# A minibinder against a Flavobacteriales arsenate reductase

Target, arsenate reductase (glutaredoxin): MITVYHNPRCRKSREALAHLDEKGAQYNVRLYMNGEQSMTAAELEEVLEALDMDALELVRTNEALWKEQYKHLELDEQEIVLAMIEHPRLMERPIIVKGNKAVVARPADAMDAIL

Starting binder, 94 residues: GQAEIERGKARVRELLVEFRAVRGKVREALKNGSPKEEVLRLARELIAVQRKLLPIEERLAIVDGSKKAKRVYRNGLRVLSKLEELVEDYRASQ

Structure prediction before any mutation:
């Protein structure tokens, strides 16, 4: 089962869905940008496990919010996870998950390594 | 074993509470324009807490072995390195 962590406002996230459609793949879309759809810490930690990433590696460090409110705090691992849950725009996207493997699909065909 | 892992995790949680509290004191001291030497004293206290954390996190990364335990340790190393850099830059600044 393929799950796409999708931000509809993100071009790269939309391109990932198009890439899966072109391959004829079946997938679920996991929306996470709205509060009621927020990821839990456990869910994000599982995604980080599948990505084989430290939490900081998944952060969009160029975001103004990160630079202004988080960068200078020298956050611990749990705090970085919680920051991305509270502010989903800080999390890099799209994320393609298949089983216990995942990839950030930038570019979209990076997902081919786990399909 | 598992008992060692749980004791280590509990100790890390305690030290992270202390770390966050001392970090708050550093931030408040900077905001309030406290003397440079007072800010440096608090910042060095913060580094000392991080130095207590690291060997426990390292041991957990070995004994627990989970990807999460390894991520926690790597982030701890990054935090210490950055704190030491910031303290030295602050000490050297006007």
């Amino acid at each position: 089962m393929i799950t796409v962590y999708h931000n509809p406002r993100c071009r790269k996230s939309r391109e990932a869905l198009a890439h899966l459609d072109e391959k004829g793949a079946q997938y679920n879309v996991r929306l996470y940008m709205n509060g009621e759809q927020s990821m839990t810490a456990a869910e994000l930690e599982e995604v980080l496990e599948a990505l084989d990433m430290d939490a900081l590696e998944l952060v969009r460090t160029n975001e103004a919010l990160w630079k202004e409110q988080y960068k200078h705090l020298e956050l611990d691992e749990q705090e970085i996870v919680l920051a991305m849950i509270e502010h989903p725009r800080l999390m890099e996207r799209p994320i393609i998950v298949k089983g216990n493997k995942a990839v950030v699909a930038r570019p979209a065909d990076a997902m081919d390594a786990i399909l | 074993g598992q008992a060692e892992i749980e004791r280590g995790k509990a100790r890390v949680r305690e030290l992270l509470v202390e770390f966050r509290a001392v970090r708050g004191k550093v931030r408040e001291a900077l905001k309030n324009g406290s003397p440079k030497e007072e800010v440096l004293r608090l910042a060095r206290e913060l580094i000392a807490v991080q130095r207590k954390l690291l060997p426990i996190e390292e041991r957990l990364a070995i004994v627990d072995g989970s990807k999460k335990a390894k991520r926690v340790y790597r982030n701890g190393l990054r935090v210490l390195s950055k704190l030491e850099e910031l303290v030295e830059d602050y000490r050297a600044s006007q």

The site is a strongly acidic patch of helices and loops, spanning parts of target segments E45–L56 and H72–I80. Binder helix 1 lies along the second segment, while helix 3 reaches both. Every structure and outcome here comes from computation, not measurement.

Each design is compared with the working design, the best so far, which begins as the starting binder. Changes are always to the binder and carry forward only where stated.

## The acidic patch and its partners

Problem: What is the predicted binding consequence of R78K?

Solution: Reduced binding. In helix 3, binder R78 rests against target L56, forms a salt bridge with E74 and hydrogen-bonds to the L75 backbone. The lysine design cannot be placed reliably. Charge is preserved, so arginine's reach and branched tip probably matter.

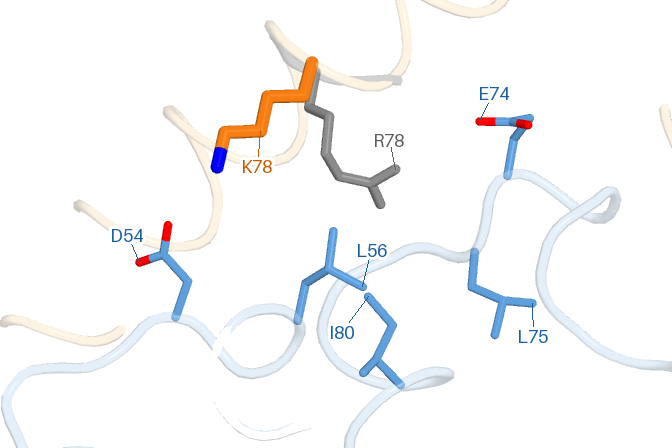
R78K overlaid on the earlier pose near target L56, E74 and L75, with the old side chain gray, the new one orange and target residues blue. Dashes in these pictures mark polar contacts in a single prediction; the text follows the consensus of the predictions, so the two can differ.

Problem: Do R20Y and K67Y together help or harm predicted binding?

Solution: They harm it. Binder R20, in helix 1, pairs with target D76 and E79 and hydrogen-bonds to Q78. Binder K67, in helix 3, bonds to the backbone of target E49. With tyrosines, the complex is uncertain. Lost positive charge is a plausible cause, though neither change is isolated.

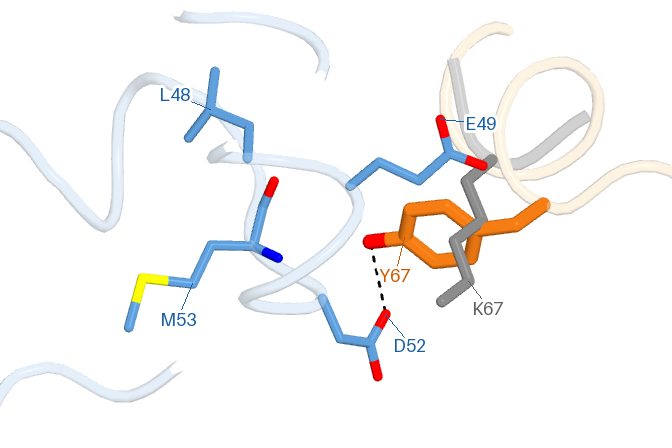
K67Y beside target L48, E49, D52 and M53.

Problem: Is the interaction likely to be reinforced by R71K?

Solution: No, it is predicted to weaken. From helix 3, binder R71 bridges target E49 and E77 while lying against D54. Lysine yields no dependable arrangement, perhaps because its smaller charged tip cannot span these acids.

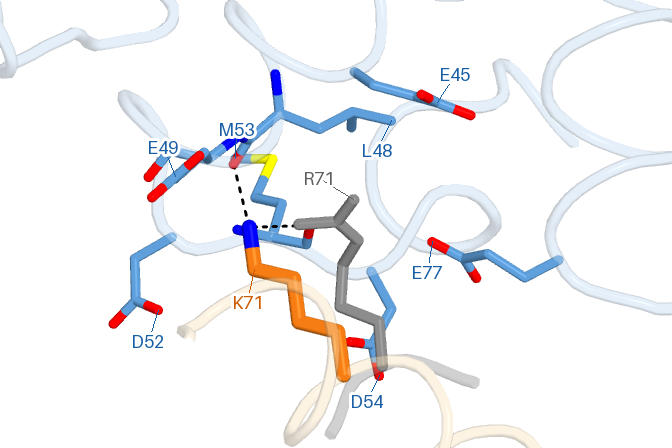
R71K among target E49, D54 and E77.

Problem: How does V79R affect modelled binding?

Solution: It reduces binding in the model. Binder V79, in helix 3, sits against target E74, and arginine leaves the docking unresolved. Although positive charge suits the patch overall, this spot may lack room for a long side chain.

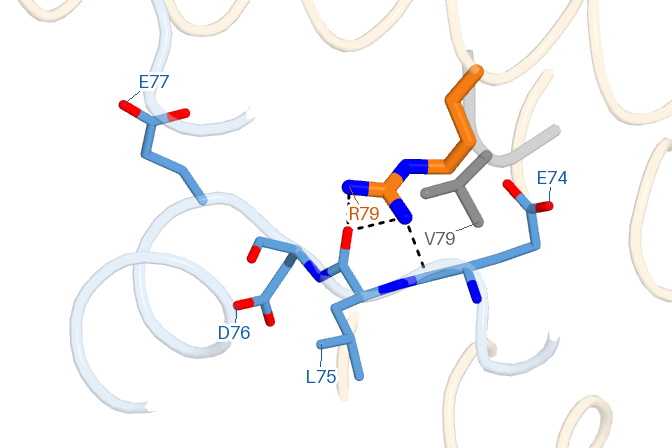
V79R near target E74, L75, D76 and E77.

Problem: Plainly, does N75H help or harm?

Solution: It harms predicted binding. Binder N75, in helix 3, hydrogen-bonds to the target L75 backbone and nestles against D76 and E77. Histidine gives no trustworthy complex. Its ring may fit poorly where a compact amide approaches the backbone.

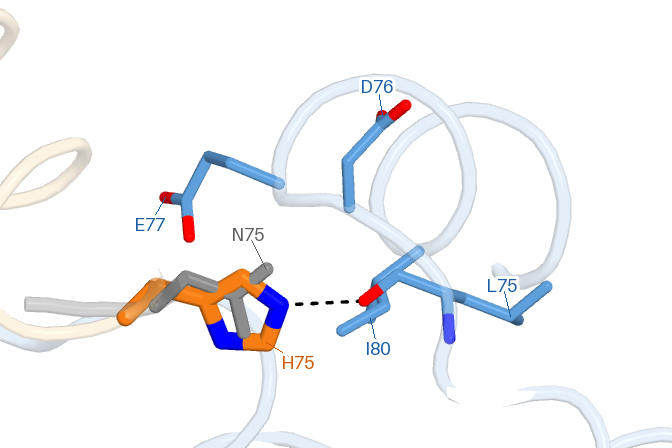
N75H beside target L75, D76 and E77.

Problem: Is K82H expected to reinforce the interaction?

Solution: No, it is expected to undermine it. Binder K82, in helix 3, leans on target E74, whereas histidine's contacts cannot be assigned. A shorter, mostly neutral side chain probably complements this acid less well.

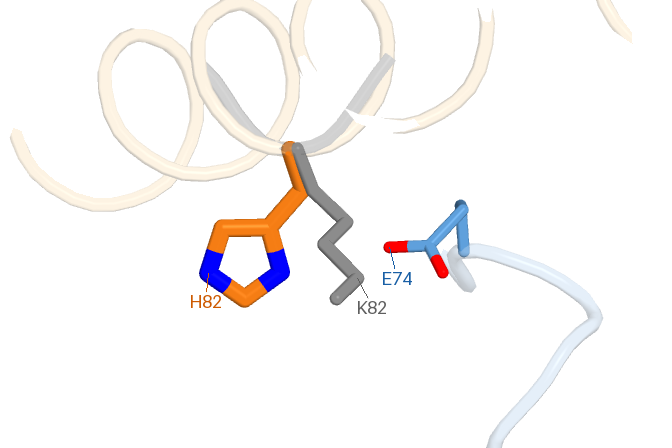
K82H overlaid on the earlier pose beside target E74.

Problem: What do R20Y and K67R together mean for binding?

Solution: Predicted binding falls. Binder position 67 stays positive, but tyrosine cannot reproduce R20's salt bridges to target D76 and E79, and no clear binding mode emerges. Suspicion falls on R20Y, shared with the earlier pair, although K67R could contribute.

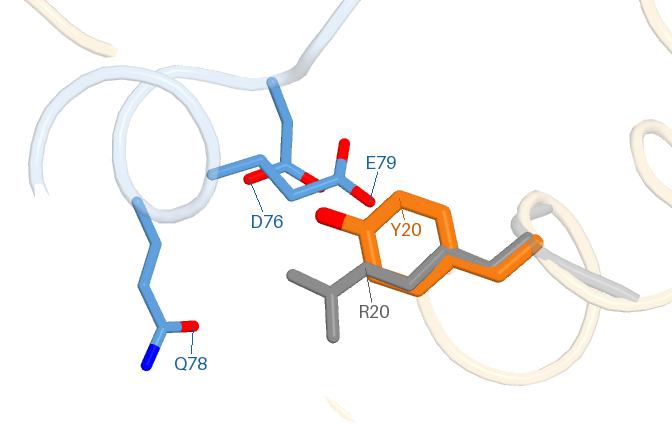
R20Y overlaid on the earlier pose near target D76, Q78 and E79.

Problem: Does combining L16R with K68N help or harm?

Solution: It harms computed binding. Binder L16, in helix 1, rests on target D76. Binder K68, in helix 3, pairs with target E45 and makes a backbone hydrogen bond to E49. The new design's placement is doubtful, and these contacts do not reveal which change is responsible.

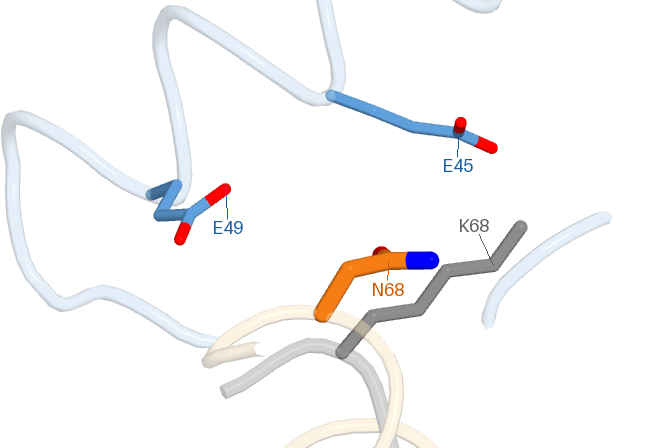
K68N near target E45 and E49.

Problem: Are K67N and R71M likely to reinforce the interaction?

Solution: No, the prediction is a weaker one. Methionine cannot replace binder R71's salt bridges to target E49 and E77, and asparagine may not reach the backbone that binder K67 contacts. Either loss could explain the poorly defined complex.

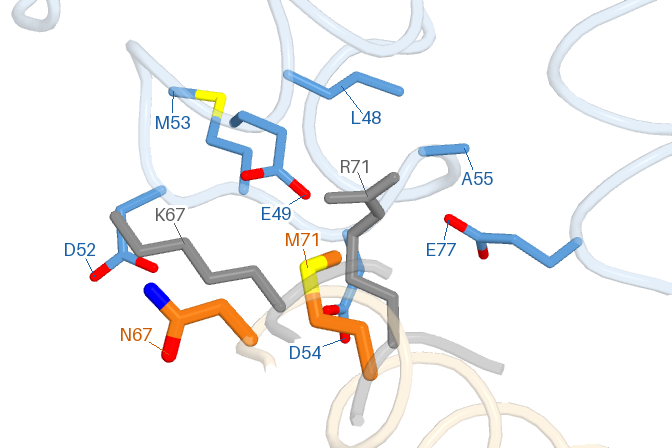
R71M and K67N overlaid on the earlier pose near target E49, D54 and E77.

Problem: What is the binding consequence of R74N?

Solution: Reduced binding is predicted. Binder R74, in helix 3, forms a salt bridge with target loop residue D54. The asparagine design finds no convincing fit, plausibly because a short, neutral amide cannot supply that attraction.

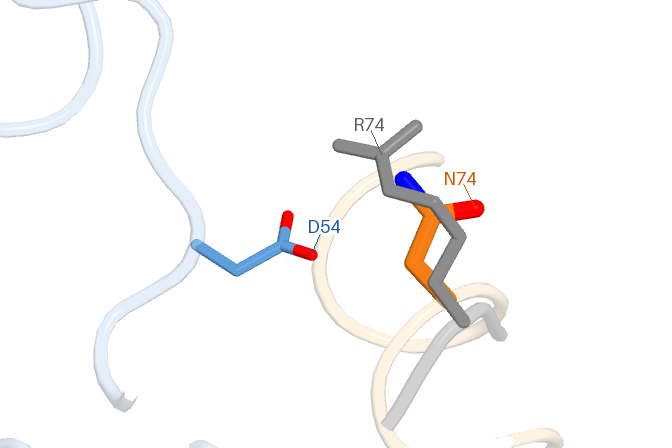
R74N beside target D54.

Problem: Do V72A and N75Q help or harm?

Solution: Together they harm modelled binding. Binder V72, in helix 3, touches target E77, close to where binder N75 meets the target backbone. The new contacts are uncertain. Alanine may leave a gap, or glutamine may carry its amide too far.

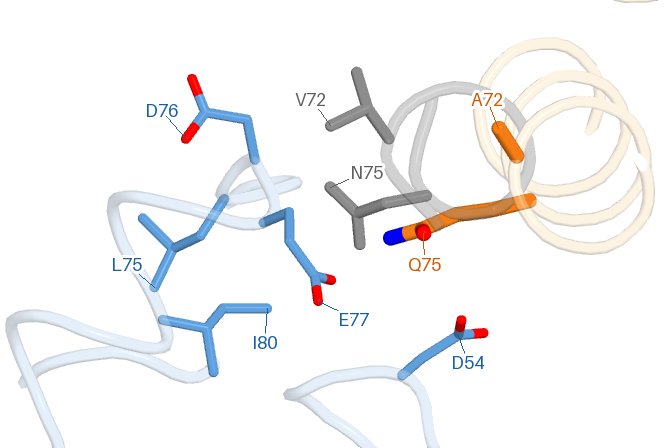
N75Q and V72A near target L75, D76 and E77.

Problem: Is R20N likely to strengthen the interaction?

Solution: No, it is predicted to undermine it. Asparagine can hydrogen-bond but lacks the charge binder R20 offers target D76 and E79, and the design has no assured position on the target. This lone change suggests that R20 matters in its own right.

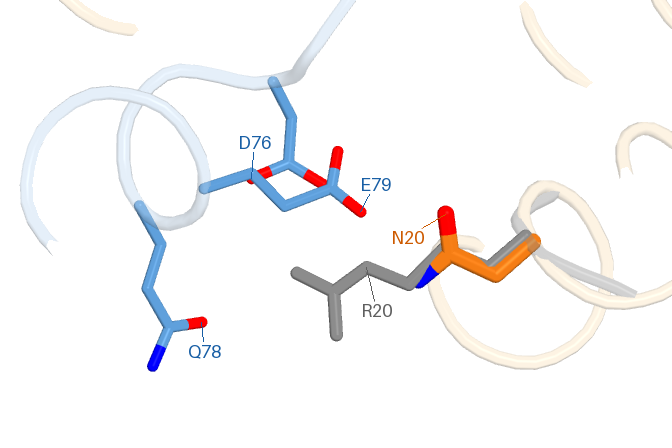
R20N overlaid on the earlier pose near target D76, Q78 and E79.

Problem: How does binding respond to R74K?

Solution: It is predicted to decline. Lysine could in principle pair with target D54, as binder R74 does, yet the complex is not reliably defined. Taken with R74N, this points to a need for arginine's length or bonding geometry.

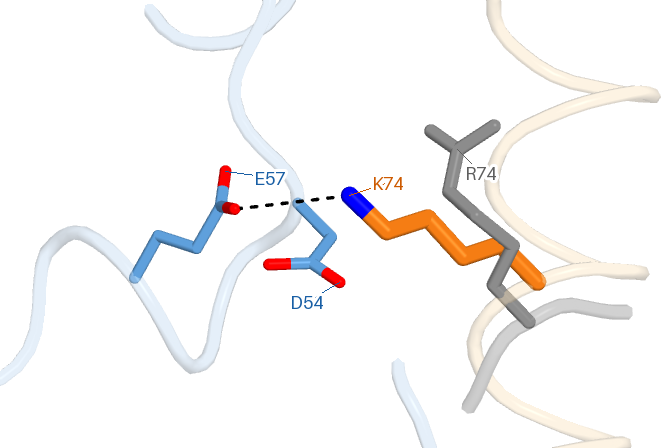
R74K near target D54 and E57.

Problem: Is F19N with K67R helpful or harmful?

Solution: Harmful, by prediction. Binder F19, in helix 1, only grazes target E74, while binder K67 contacts target E49. The altered binder has no settled placement. F19 might support the binder's own fold, but K67R is never tested alone, so the cause stays open.

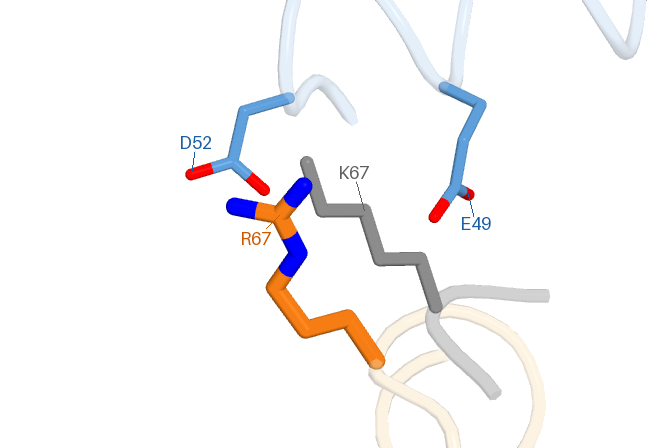
K67R near target E49 and D52.

Problem: Is the interaction likely to be reinforced by K68A?

Solution: No, it is predicted to stay about the same, and the working design keeps K68. Alanine gives up the salt bridge to target E45 and makes no lasting contact, so that bridge appears dispensable. This hints that L16R is the costlier half of the earlier pair with K68N.

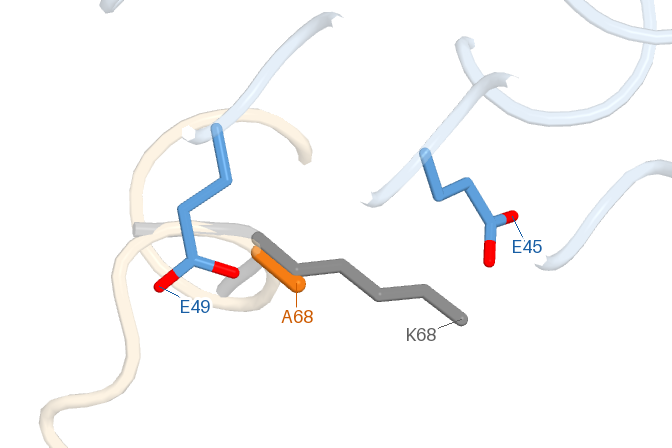
K68A near target E45 and E49.

## Helix 1 along target H72–E79

Problem: What is the binding consequence of R27L?

Solution: Greatly enhanced predicted binding, and R27L enters the working design. Binder R27 hydrogen-bonds to the target H72 backbone and lies against L73, whereas leucine merely brushes both. The contacts do not explain so large a gain. Possibly leucine avoids the cost of confining and partly dehydrating an arginine that has no acidic target partner.

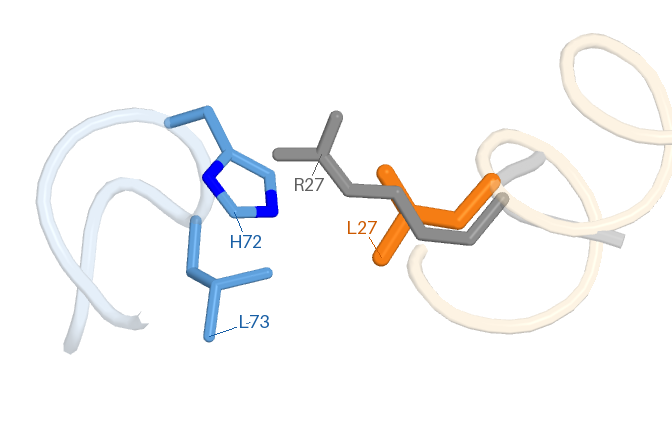
R27L beside target H72 and L73.

Problem: Does R23F help or harm?

Solution: It severely harms predicted binding. Binder R23 pairs with target E79, rests against L73 and hydrogen-bonds to that leucine's backbone. Phenylalanine produces no credible complex, probably because its ring supplies neither the charge nor the hydrogen bond.

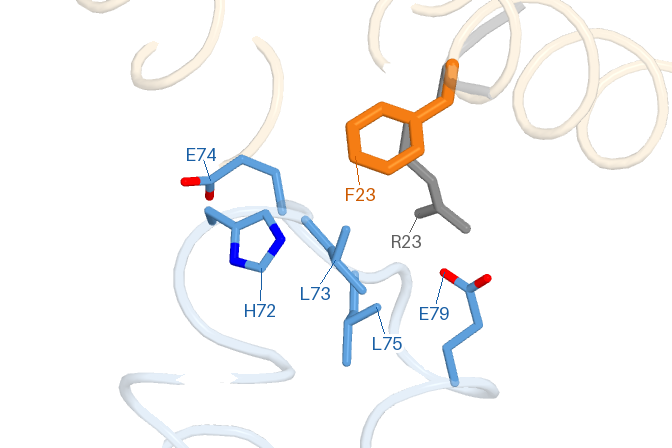
R23F overlaid on the earlier pose near target L73 and E79.

Problem: Are R13Q and L16F likely to reinforce the interaction?

Solution: Yes, reinforcement is predicted, and both join the working design. Binder R13 has no consistent target partner, while Q13 lightly touches target Q78. Binder F16 lies against target D76, as leucine does. A broader packing surface or the new polar contact could help, but their effects cannot be separated.

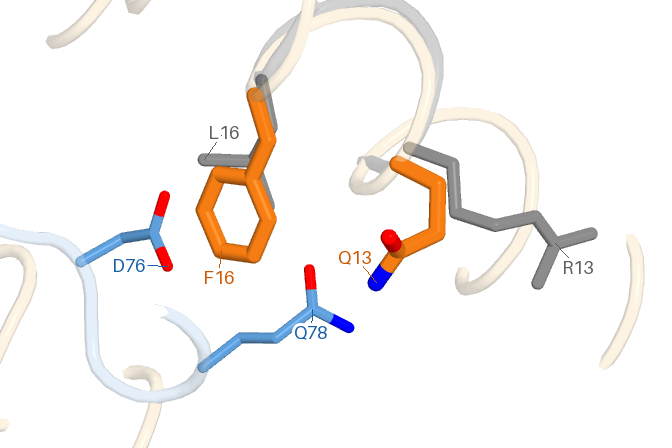
L16F and R13Q near target D76 and Q78.

## Helix 3 beside target H72 and E74

Problem: What does L86K do to binding?

Solution: It enhances predicted binding and is carried into the working design. Binder L86 makes only glancing contact with target E74. Lysine forms a salt bridge with that acid and hydrogen-bonds to the target H72 backbone, which probably accounts for the gain.

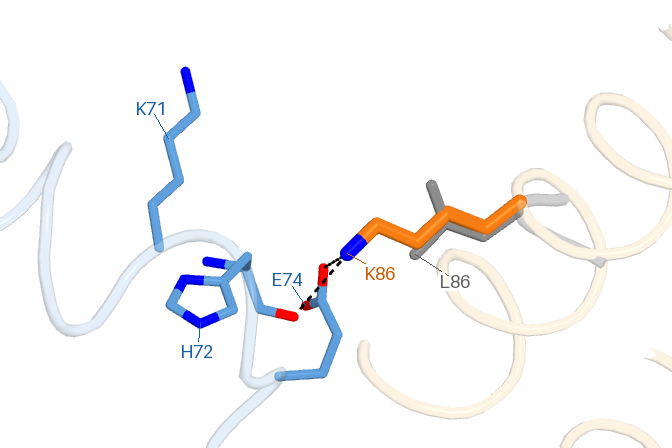
L86K near target K71, H72 and E74.

## The whole interface

The best design combines R13Q, L16F, R27L and L86K: GQAEIERGKARVQELFVEFRAVRGKVLEALKNGSPKEEVLRLARELIAVQRKLLPIEERLAIVDGSKKAKRVYRNGLRVLSKLEEKVEDYRASQ

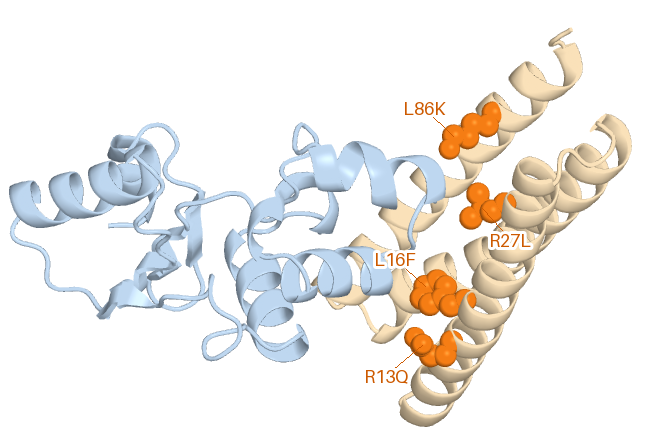
The final complex, with the target pale blue, the binder pale orange and side chains that differ from the start as orange spheres.

This design is predicted to bind far better than the start, and its interface is modelled with confidence. Binder Q13 now hydrogen-bonds to target Q78.

The predictions favor arginines placed against the target's acids: binder R20 at target D76 and E79, R23 at E79, R71 at E49 and E77, R74 at D54, and R78 at E74. Around them, they favor the binder's compact N75 and V79, lysines at 82 and 86 facing target E74, leucine at 27, and Q13 together with F16. Binder position 68 tolerates alanine, while the evidence for keeping K67 and V72 comes only from paired changes.

They argue against neutral replacements for the acid-paired arginines, against even lysine at 71, 74 or 78, and against histidine at 75 or 82 and arginine at 79. Positive charge appears to pay where the side chain's length and shape fit a particular target acid.